# Nanobody mutations against Alba

The target was the DNA/RNA-binding protein Alba from Thermoprotei.

Target sequence: MSMEESRITIGNKPILDYIVSIAILFNQGVKRIVIRGKGDNISKAVAVYNAIKERMGDAVKLSDVRIGSENRKGKLTSFIEIVIERIM

Starting nanobody, numbered sequentially along the chain: QVQLVESGGGLVQAGGSLRLSCGASGTSFRINRMGWYRQASGKQRELVASIVDDGFTVYADSVKGRFTISRDNAKNTVYLQMNSLKPEDTAVYYCKAVYRTRLREYEYWGQGTQVTVSS

A model of the two together, with the target as the first chain:
């Protein structure tokens, strides 16, 4: 049985690499993907979402956007989570 | 005006193959995304497969492993190779093209081609 949800944390790889990873996960039967970006990677997470939406069109739906901050080792870091769902 | 013309439909026995083609005429612009939808009698139109001009593809779960979408960017033509056809693949198949400018997206639809898969 395929995973219901998977997470992709945005780092230093090119945007295209994240697009390929998302495509692979959808092709493996994952129904929902969380694109997570922290600090300097927040804008990049949005760019990955935009690139996916441009490519997939009505095959993908934006289902949620979560924003906030987390405390890690005494440092407060902002984050975004962009939740997308595959439409059959 | 942009016109989409589908071809390649027909009657085929289960297990057989068909290749659909759809060409965009009336424009020299490269079409951003092209794809195939199908509508069986009494059902809603559903996405079958789509392909972006950089080669990125999407497939419906029901056709993965059996259908392959491809395109020729120079001709603004999209193809759907349909293998291992099943009676449930019977539908009118429609070509869709999406052209995007800075300001908006334009959608174009073909007239459809019938695919009938007999047992």

All structures and outcomes here reflect how a prediction model saw the interface, and none was measured in a lab.

## Design 1: valine 58 to leucine

Introducing valine 58 to leucine gave looser predicted binding than the starting nanobody, which remained the template. In CDR2, Val58 had rested against the target's Met56 and Ala59. Leucine is also hydrophobic, yet the model could not place this design reliably, suggesting that shape mattered here.

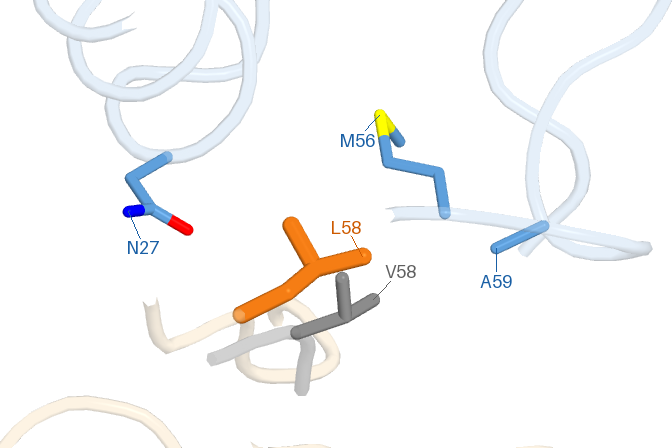
Valine 58 to leucine near the target's Asn27, Met56 and Ala59, with the old side chain gray, the new one orange and target residues blue. Dashes in these pictures mark polar contacts in a single prediction; some don't hold up in repeat predictions, and the text doesn't count them.

## Design 2: lysine 96 to tyrosine

Lysine 96 to tyrosine, in CDR3, was predicted to disfavor binding and was dropped. Lys96 had formed a salt bridge with the target's Asp58. Uncharged tyrosine cannot replace that pairing, which may be why no dependable complex emerged.

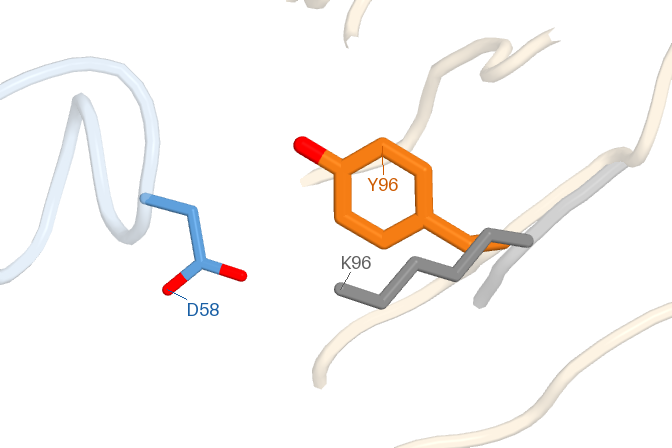
Lysine 96 to tyrosine beside the target's Asp58.

## Design 3: arginine 33 to lysine, aspartate 54 to glycine, arginine 100 to glycine

For predicted binding, combining arginine 33 to lysine, aspartate 54 to glycine and arginine 100 to glycine was detrimental. Arg33 in CDR1 had hydrogen-bonded to the backbone of the target's Glu54, and Arg100 in CDR3 had paired with its acidic side chain. Asp54 in CDR2 had bridged to the target's Arg55. Glycines can make neither salt bridge, but the uncertain placement could not be blamed on one mutation. None was kept.

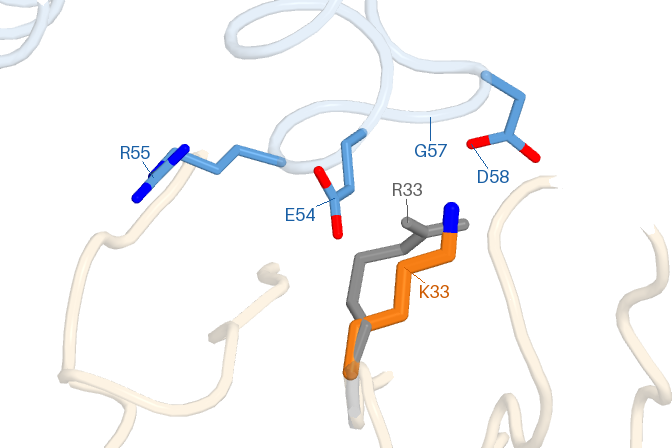
Arginine 33 to lysine, laid onto the template's pose, near the target's Glu54, Arg55, Gly57 and Asp58.

## Design 4: aspartate 54 to glutamate

The bottom line on aspartate 54 to glutamate was essentially unaffected predicted binding, so the template stood. The longer acid preserved the salt bridge with the target's Arg55, suggesting some tolerance for length. Meanwhile, the target's Met88 traded contact with the binder's Asp61 for Leu47 and Val58.

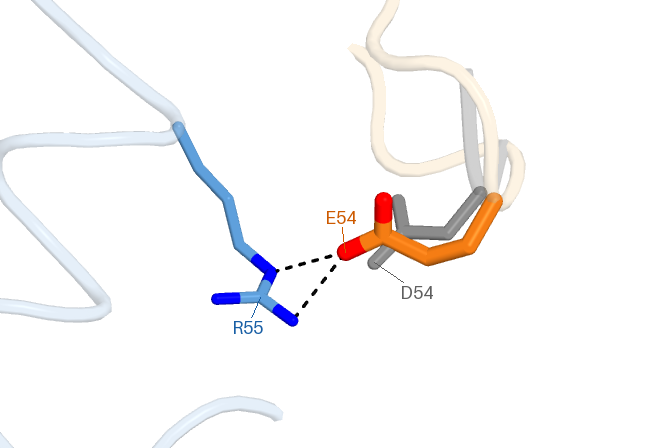
Aspartate 54 to glutamate beside the target's Arg55.

## Design 5: arginine 33 to valine

With arginine 33 to valine, predicted binding became looser, and the mutation was discarded. Valine's short, nonpolar side chain cannot donate arginine's hydrogen bond to the target's Glu54 backbone. That loss plausibly left the model unsure where the binder sat.

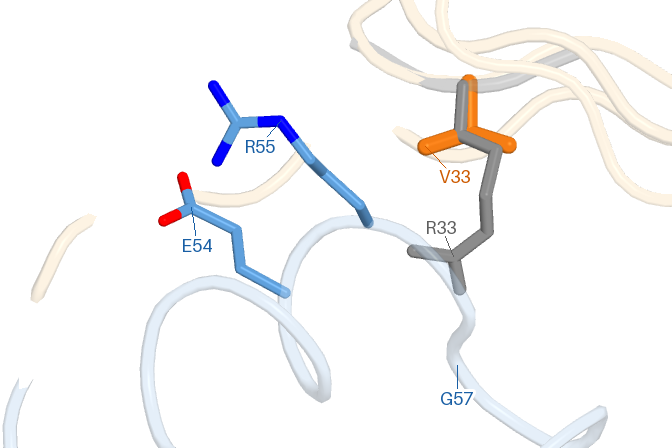
Arginine 33 to valine, laid onto the template's pose, near the target's Glu54, Arg55 and Gly57.

## Design 6: arginine 33 to tyrosine, aspartate 54 to tryptophan, valine 58 to tryptophan

Together, arginine 33 to tyrosine, aspartate 54 to tryptophan and valine 58 to tryptophan disfavored binding in the prediction. Bulky rings replaced the binder's contacts with the target's Glu54 backbone, Arg55, and the Met56 and Ala59 patch. No reliable arrangement was found, the individual effects could not be separated, and the template stayed.

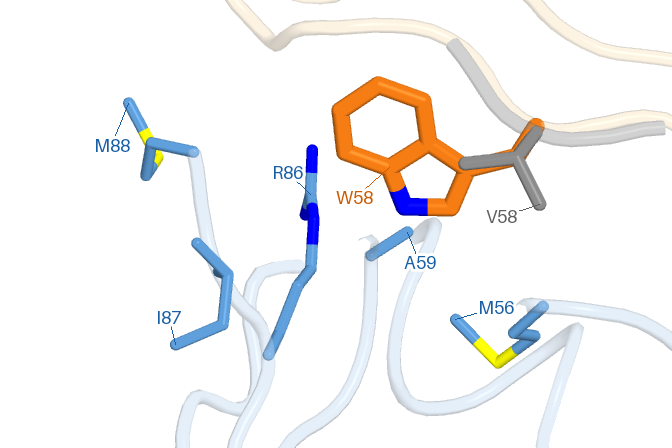
Valine 58 to tryptophan, laid onto the template's pose, near the target's Met56, Ala59 and Met88.

## Design 7: valine 52 to serine

As far as predicted binding went, valine 52 to serine was beneficial, and this design became the template. The smaller, polar CDR2 residue lay against the target's Arg55, as valine had. The target's Met88 again left the binder's Asp61 for Leu47 and Val58, but that shift had brought no gain in design 4, so the contacts did not explain the improvement.

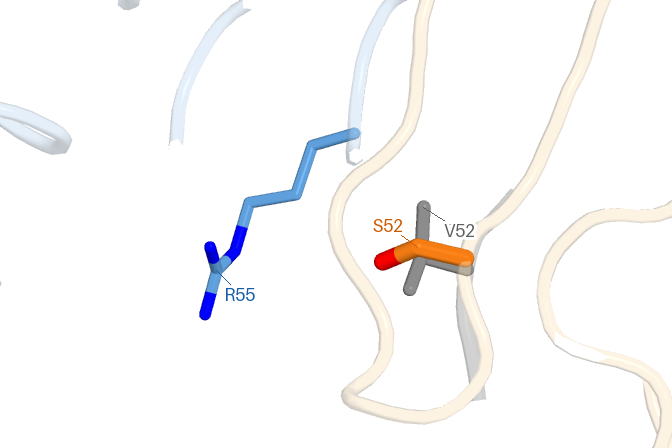
Valine 52 to serine beside the target's Arg55.

## Design 8: aspartate 54 to threonine, phenylalanine 56 to tyrosine, valine 58 to proline

Aspartate 54 to threonine, phenylalanine 56 to tyrosine and valine 58 to proline added up to much poorer predicted binding, and were dropped. Threonine removed the charge facing the target's Arg55. Tyrosine added a hydroxyl to a ring that had met the target's Ile19, Ala23, Arg55 and Met56, while proline constrained the backbone. Any of these might have prevented a credible placement.

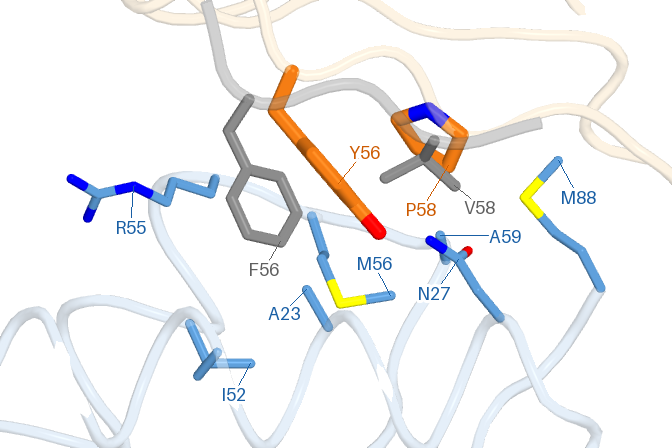
Phenylalanine 56 to tyrosine and valine 58 to proline near the target's Ala23, Arg55, Met56, Ala59 and Met88.

## Design 9: valine 58 to phenylalanine

Introducing valine 58 to phenylalanine gave much tighter predicted binding and a new template. The ring kept contact with the target's Met56 and Met88, gave up Ala59 and reached the helix residue Ala23. The binder's Phe56 left the target's Met56 and gained Leu16 and Val20, while Arg33 gained the target's Gly57. The two phenylalanines probably covered this hydrophobic surface more fully.

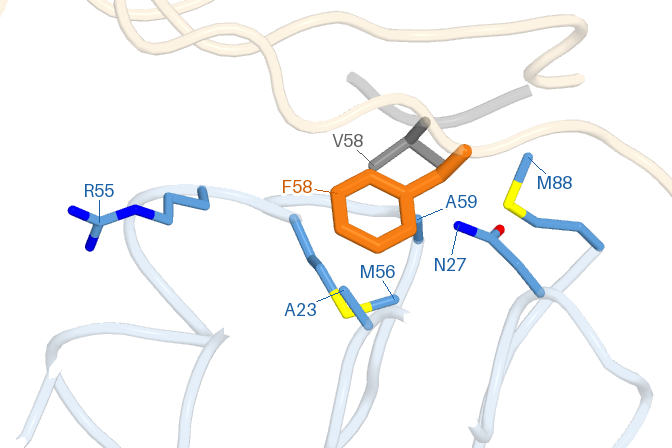
Valine 58 to phenylalanine near the target's Ala23, Met56, Ala59 and Met88.

## Design 10: serine 52 to lysine, phenylalanine 58 to glutamate, glutamate 105 to histidine

Serine 52 to lysine, phenylalanine 58 to glutamate and glutamate 105 to histidine were jointly predicted to disfavor binding strongly. Lysine brought positive charge beside the target's Arg55, and glutamate put an acid where the ring had met nonpolar side chains. Either could have outweighed removing Glu105, in CDR3, from near the target's like-charged Glu54. The model settled on no convincing complex, and the template stood.

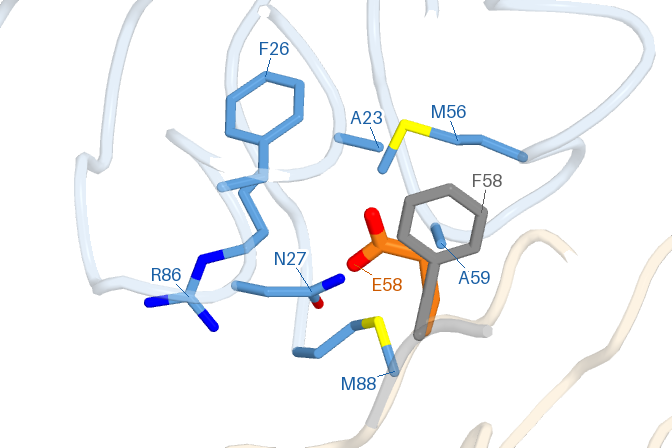
Phenylalanine 58 to glutamate, laid onto the template's pose, near the target's Ala23, Met56 and Met88.

## Design 11: aspartate 54 to tyrosine

For predicted binding, aspartate 54 to tyrosine was highly detrimental and was rejected. A neutral ring replaced the acid paired with the target's Arg55, and the binder's position became uncertain. Lost charge, added bulk or both could have been responsible.

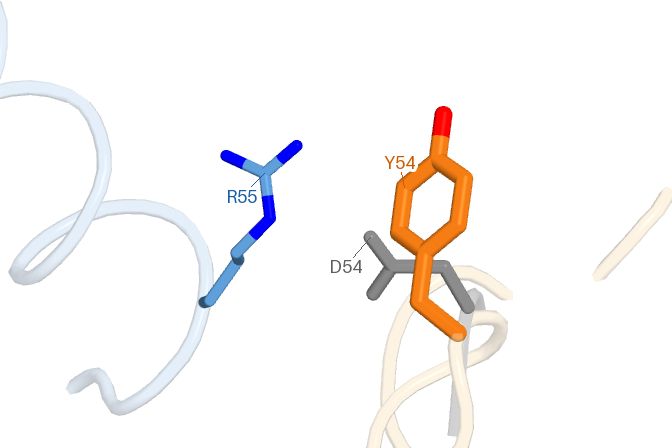
Aspartate 54 to tyrosine beside the target's Arg55.

## Design 12: aspartate 54 to asparagine

The verdict on aspartate 54 to asparagine was far poorer predicted binding, leaving the template unchanged. Asparagine nearly matches aspartate in size but cannot form the salt bridge with the target's Arg55, and no trustworthy placement resulted. Since glutamate had been tolerated in an earlier template, negative charge appeared to be the requirement.

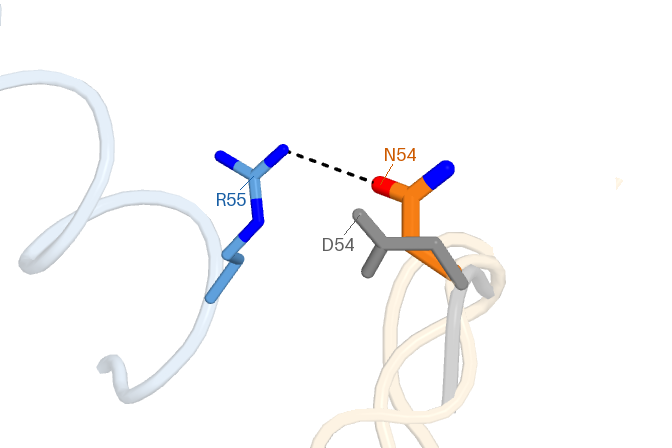
Aspartate 54 to asparagine beside the target's Arg55.

## Design 13: aspartate 54 to tyrosine, tyrosine 59 to leucine, arginine 100 to proline

With aspartate 54 to tyrosine, tyrosine 59 to leucine and arginine 100 to proline, predicted binding was much looser, and none was kept. The charges paired with the target's Arg55 and Glu54 were gone, whereas Tyr59 in CDR2 had only grazed the target's Arg86 and Met88. Tyr54 alone had already made the complex uncertain, so this similar result said little about the other two.

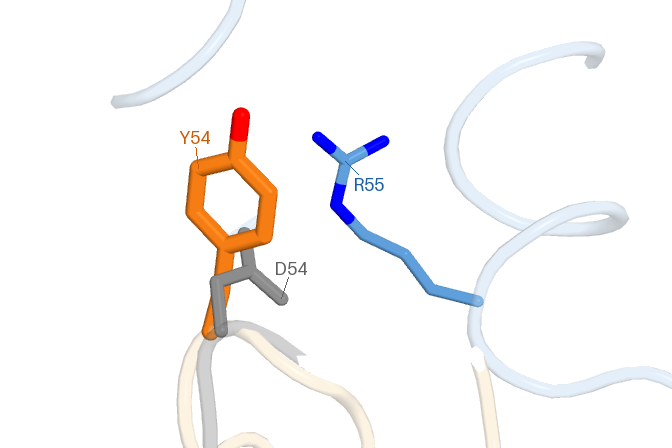
Aspartate 54 to tyrosine, one of three mutations, beside the target's Arg55.

## Design 14: arginine 33 to lysine

Arginine 33 to lysine, on its own, strongly disfavored predicted binding and was discarded. Lysine touched the target's Met56 but lost the hydrogen bond to the Glu54 backbone and the contact with Gly57. The binder's Ala60 also left the target's Met88. Because the charge was preserved, arginine's reach and hydrogen-bonding geometry probably mattered.

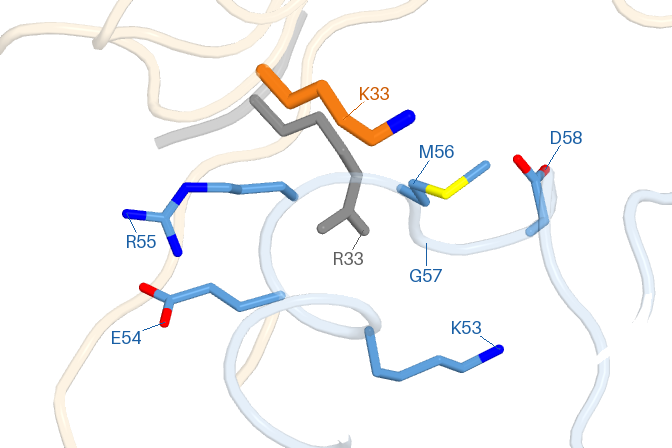
Arginine 33 to lysine near the target's Glu54, Met56 and Gly57.

## Design 15: phenylalanine 58 to leucine

In terms of predicted binding, phenylalanine 58 to leucine was very detrimental, so Phe58 stayed. Leucine met the target's Phe26 instead of Ala23, Met56 and Met88, apparently unable to span the same patch. The binder's Tyr59 gained a backbone hydrogen bond to the target's Asn27, but its Glu107 moved near the target's like-charged Asp58.

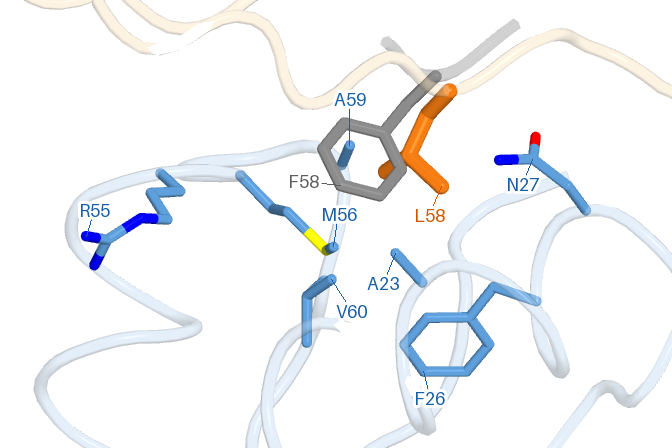
Phenylalanine 58 to leucine near the target's Ala23, Phe26, Asn27 and Met56.

## Design 16: isoleucine 31 to phenylalanine, asparagine 32 to isoleucine, tyrosine 99 to histidine

The bottom line on isoleucine 31 to phenylalanine, asparagine 32 to isoleucine and tyrosine 99 to histidine was improved predicted binding, and all three entered the template. Positions 31 in CDR1 and 99 in CDR3 made no consistent target contact before or after, and position 32 still only brushed the target's Glu54. The binder's Arg33 gained contact with the target's Arg55. Altered loop shape was a possible cause, but the contacts singled out no mutation.

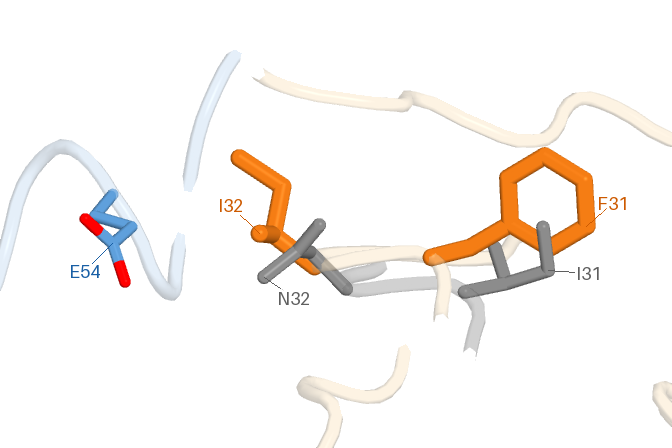
Asparagine 32 to isoleucine and isoleucine 31 to phenylalanine, shown with the target's Glu54.

## Design 17: phenylalanine 56 to valine

Introducing phenylalanine 56 to valine gave far looser predicted binding, and it was not kept. Valine retained the target's Ile19 and Arg55 but lost Leu16, Val20 and Ala23, probably being too small to cover the helix face. The target's Arg55 also exchanged the binder's Arg33 for Phe58, and a new backbone hydrogen bond from the binder's Tyr59 to the target's Asn27 did not compensate.

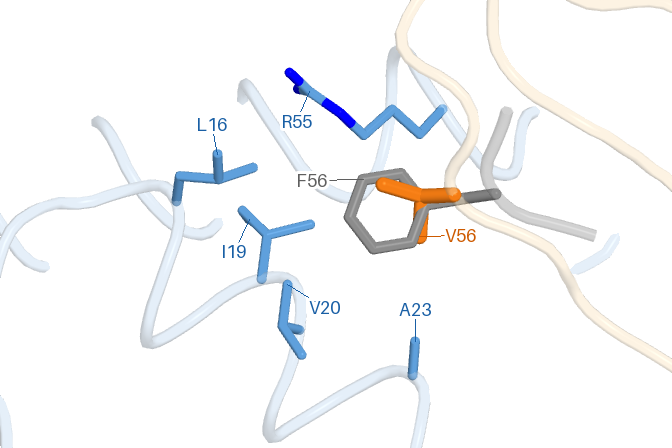
Phenylalanine 56 to valine near the target's Leu16, Ile19, Val20, Ala23 and Arg55.

## The final design and what Alba favored

Design 16 was the best overall, with a confidently modelled interface and far better predicted binding than the start. It carried Phe31, Ile32, Ser52, Phe58 and His99.

Final sequence: QVQLVESGGGLVQAGGSLRLSCGASGTSFRFIRMGWYRQASGKQRELVASISDDGFTFYADSVKGRFTISRDNAKNTVYLQMNSLKPEDTAVYYCKAVHRTRLREYEYWGQGTQVTVSS

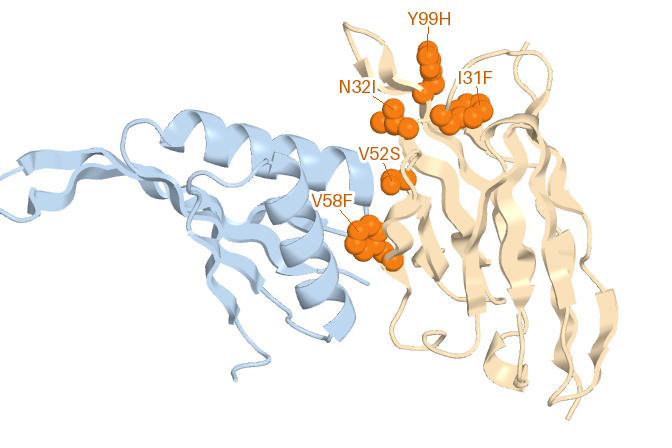
The final complex, with the target pale blue, the binder pale orange and side chains that differ from the start as orange spheres.

The predictions favored two aromatic rings in CDR2: Phe56 over the target's Leu16, Ile19, Val20 and Ala23, and Phe58 against its Ala23 and Met56. Around them, they favored an acid at binder position 54 for the target's Arg55, Lys96 for its Asp58, and specifically arginine at 33 for its Glu54 backbone. Serine was preferred to valine at 52, for unclear reasons.

The binder's Arg100 and Asp61 also formed salt bridges, with the target's Glu54 and Arg86 respectively, while framework residues Tyr37 and Leu47 met its Asp58. None of these four was tested alone.

The predictions argued against replacing either ring with a smaller aliphatic side chain, removing the charge at 54 or 96, and treating lysine as a substitute for Arg33.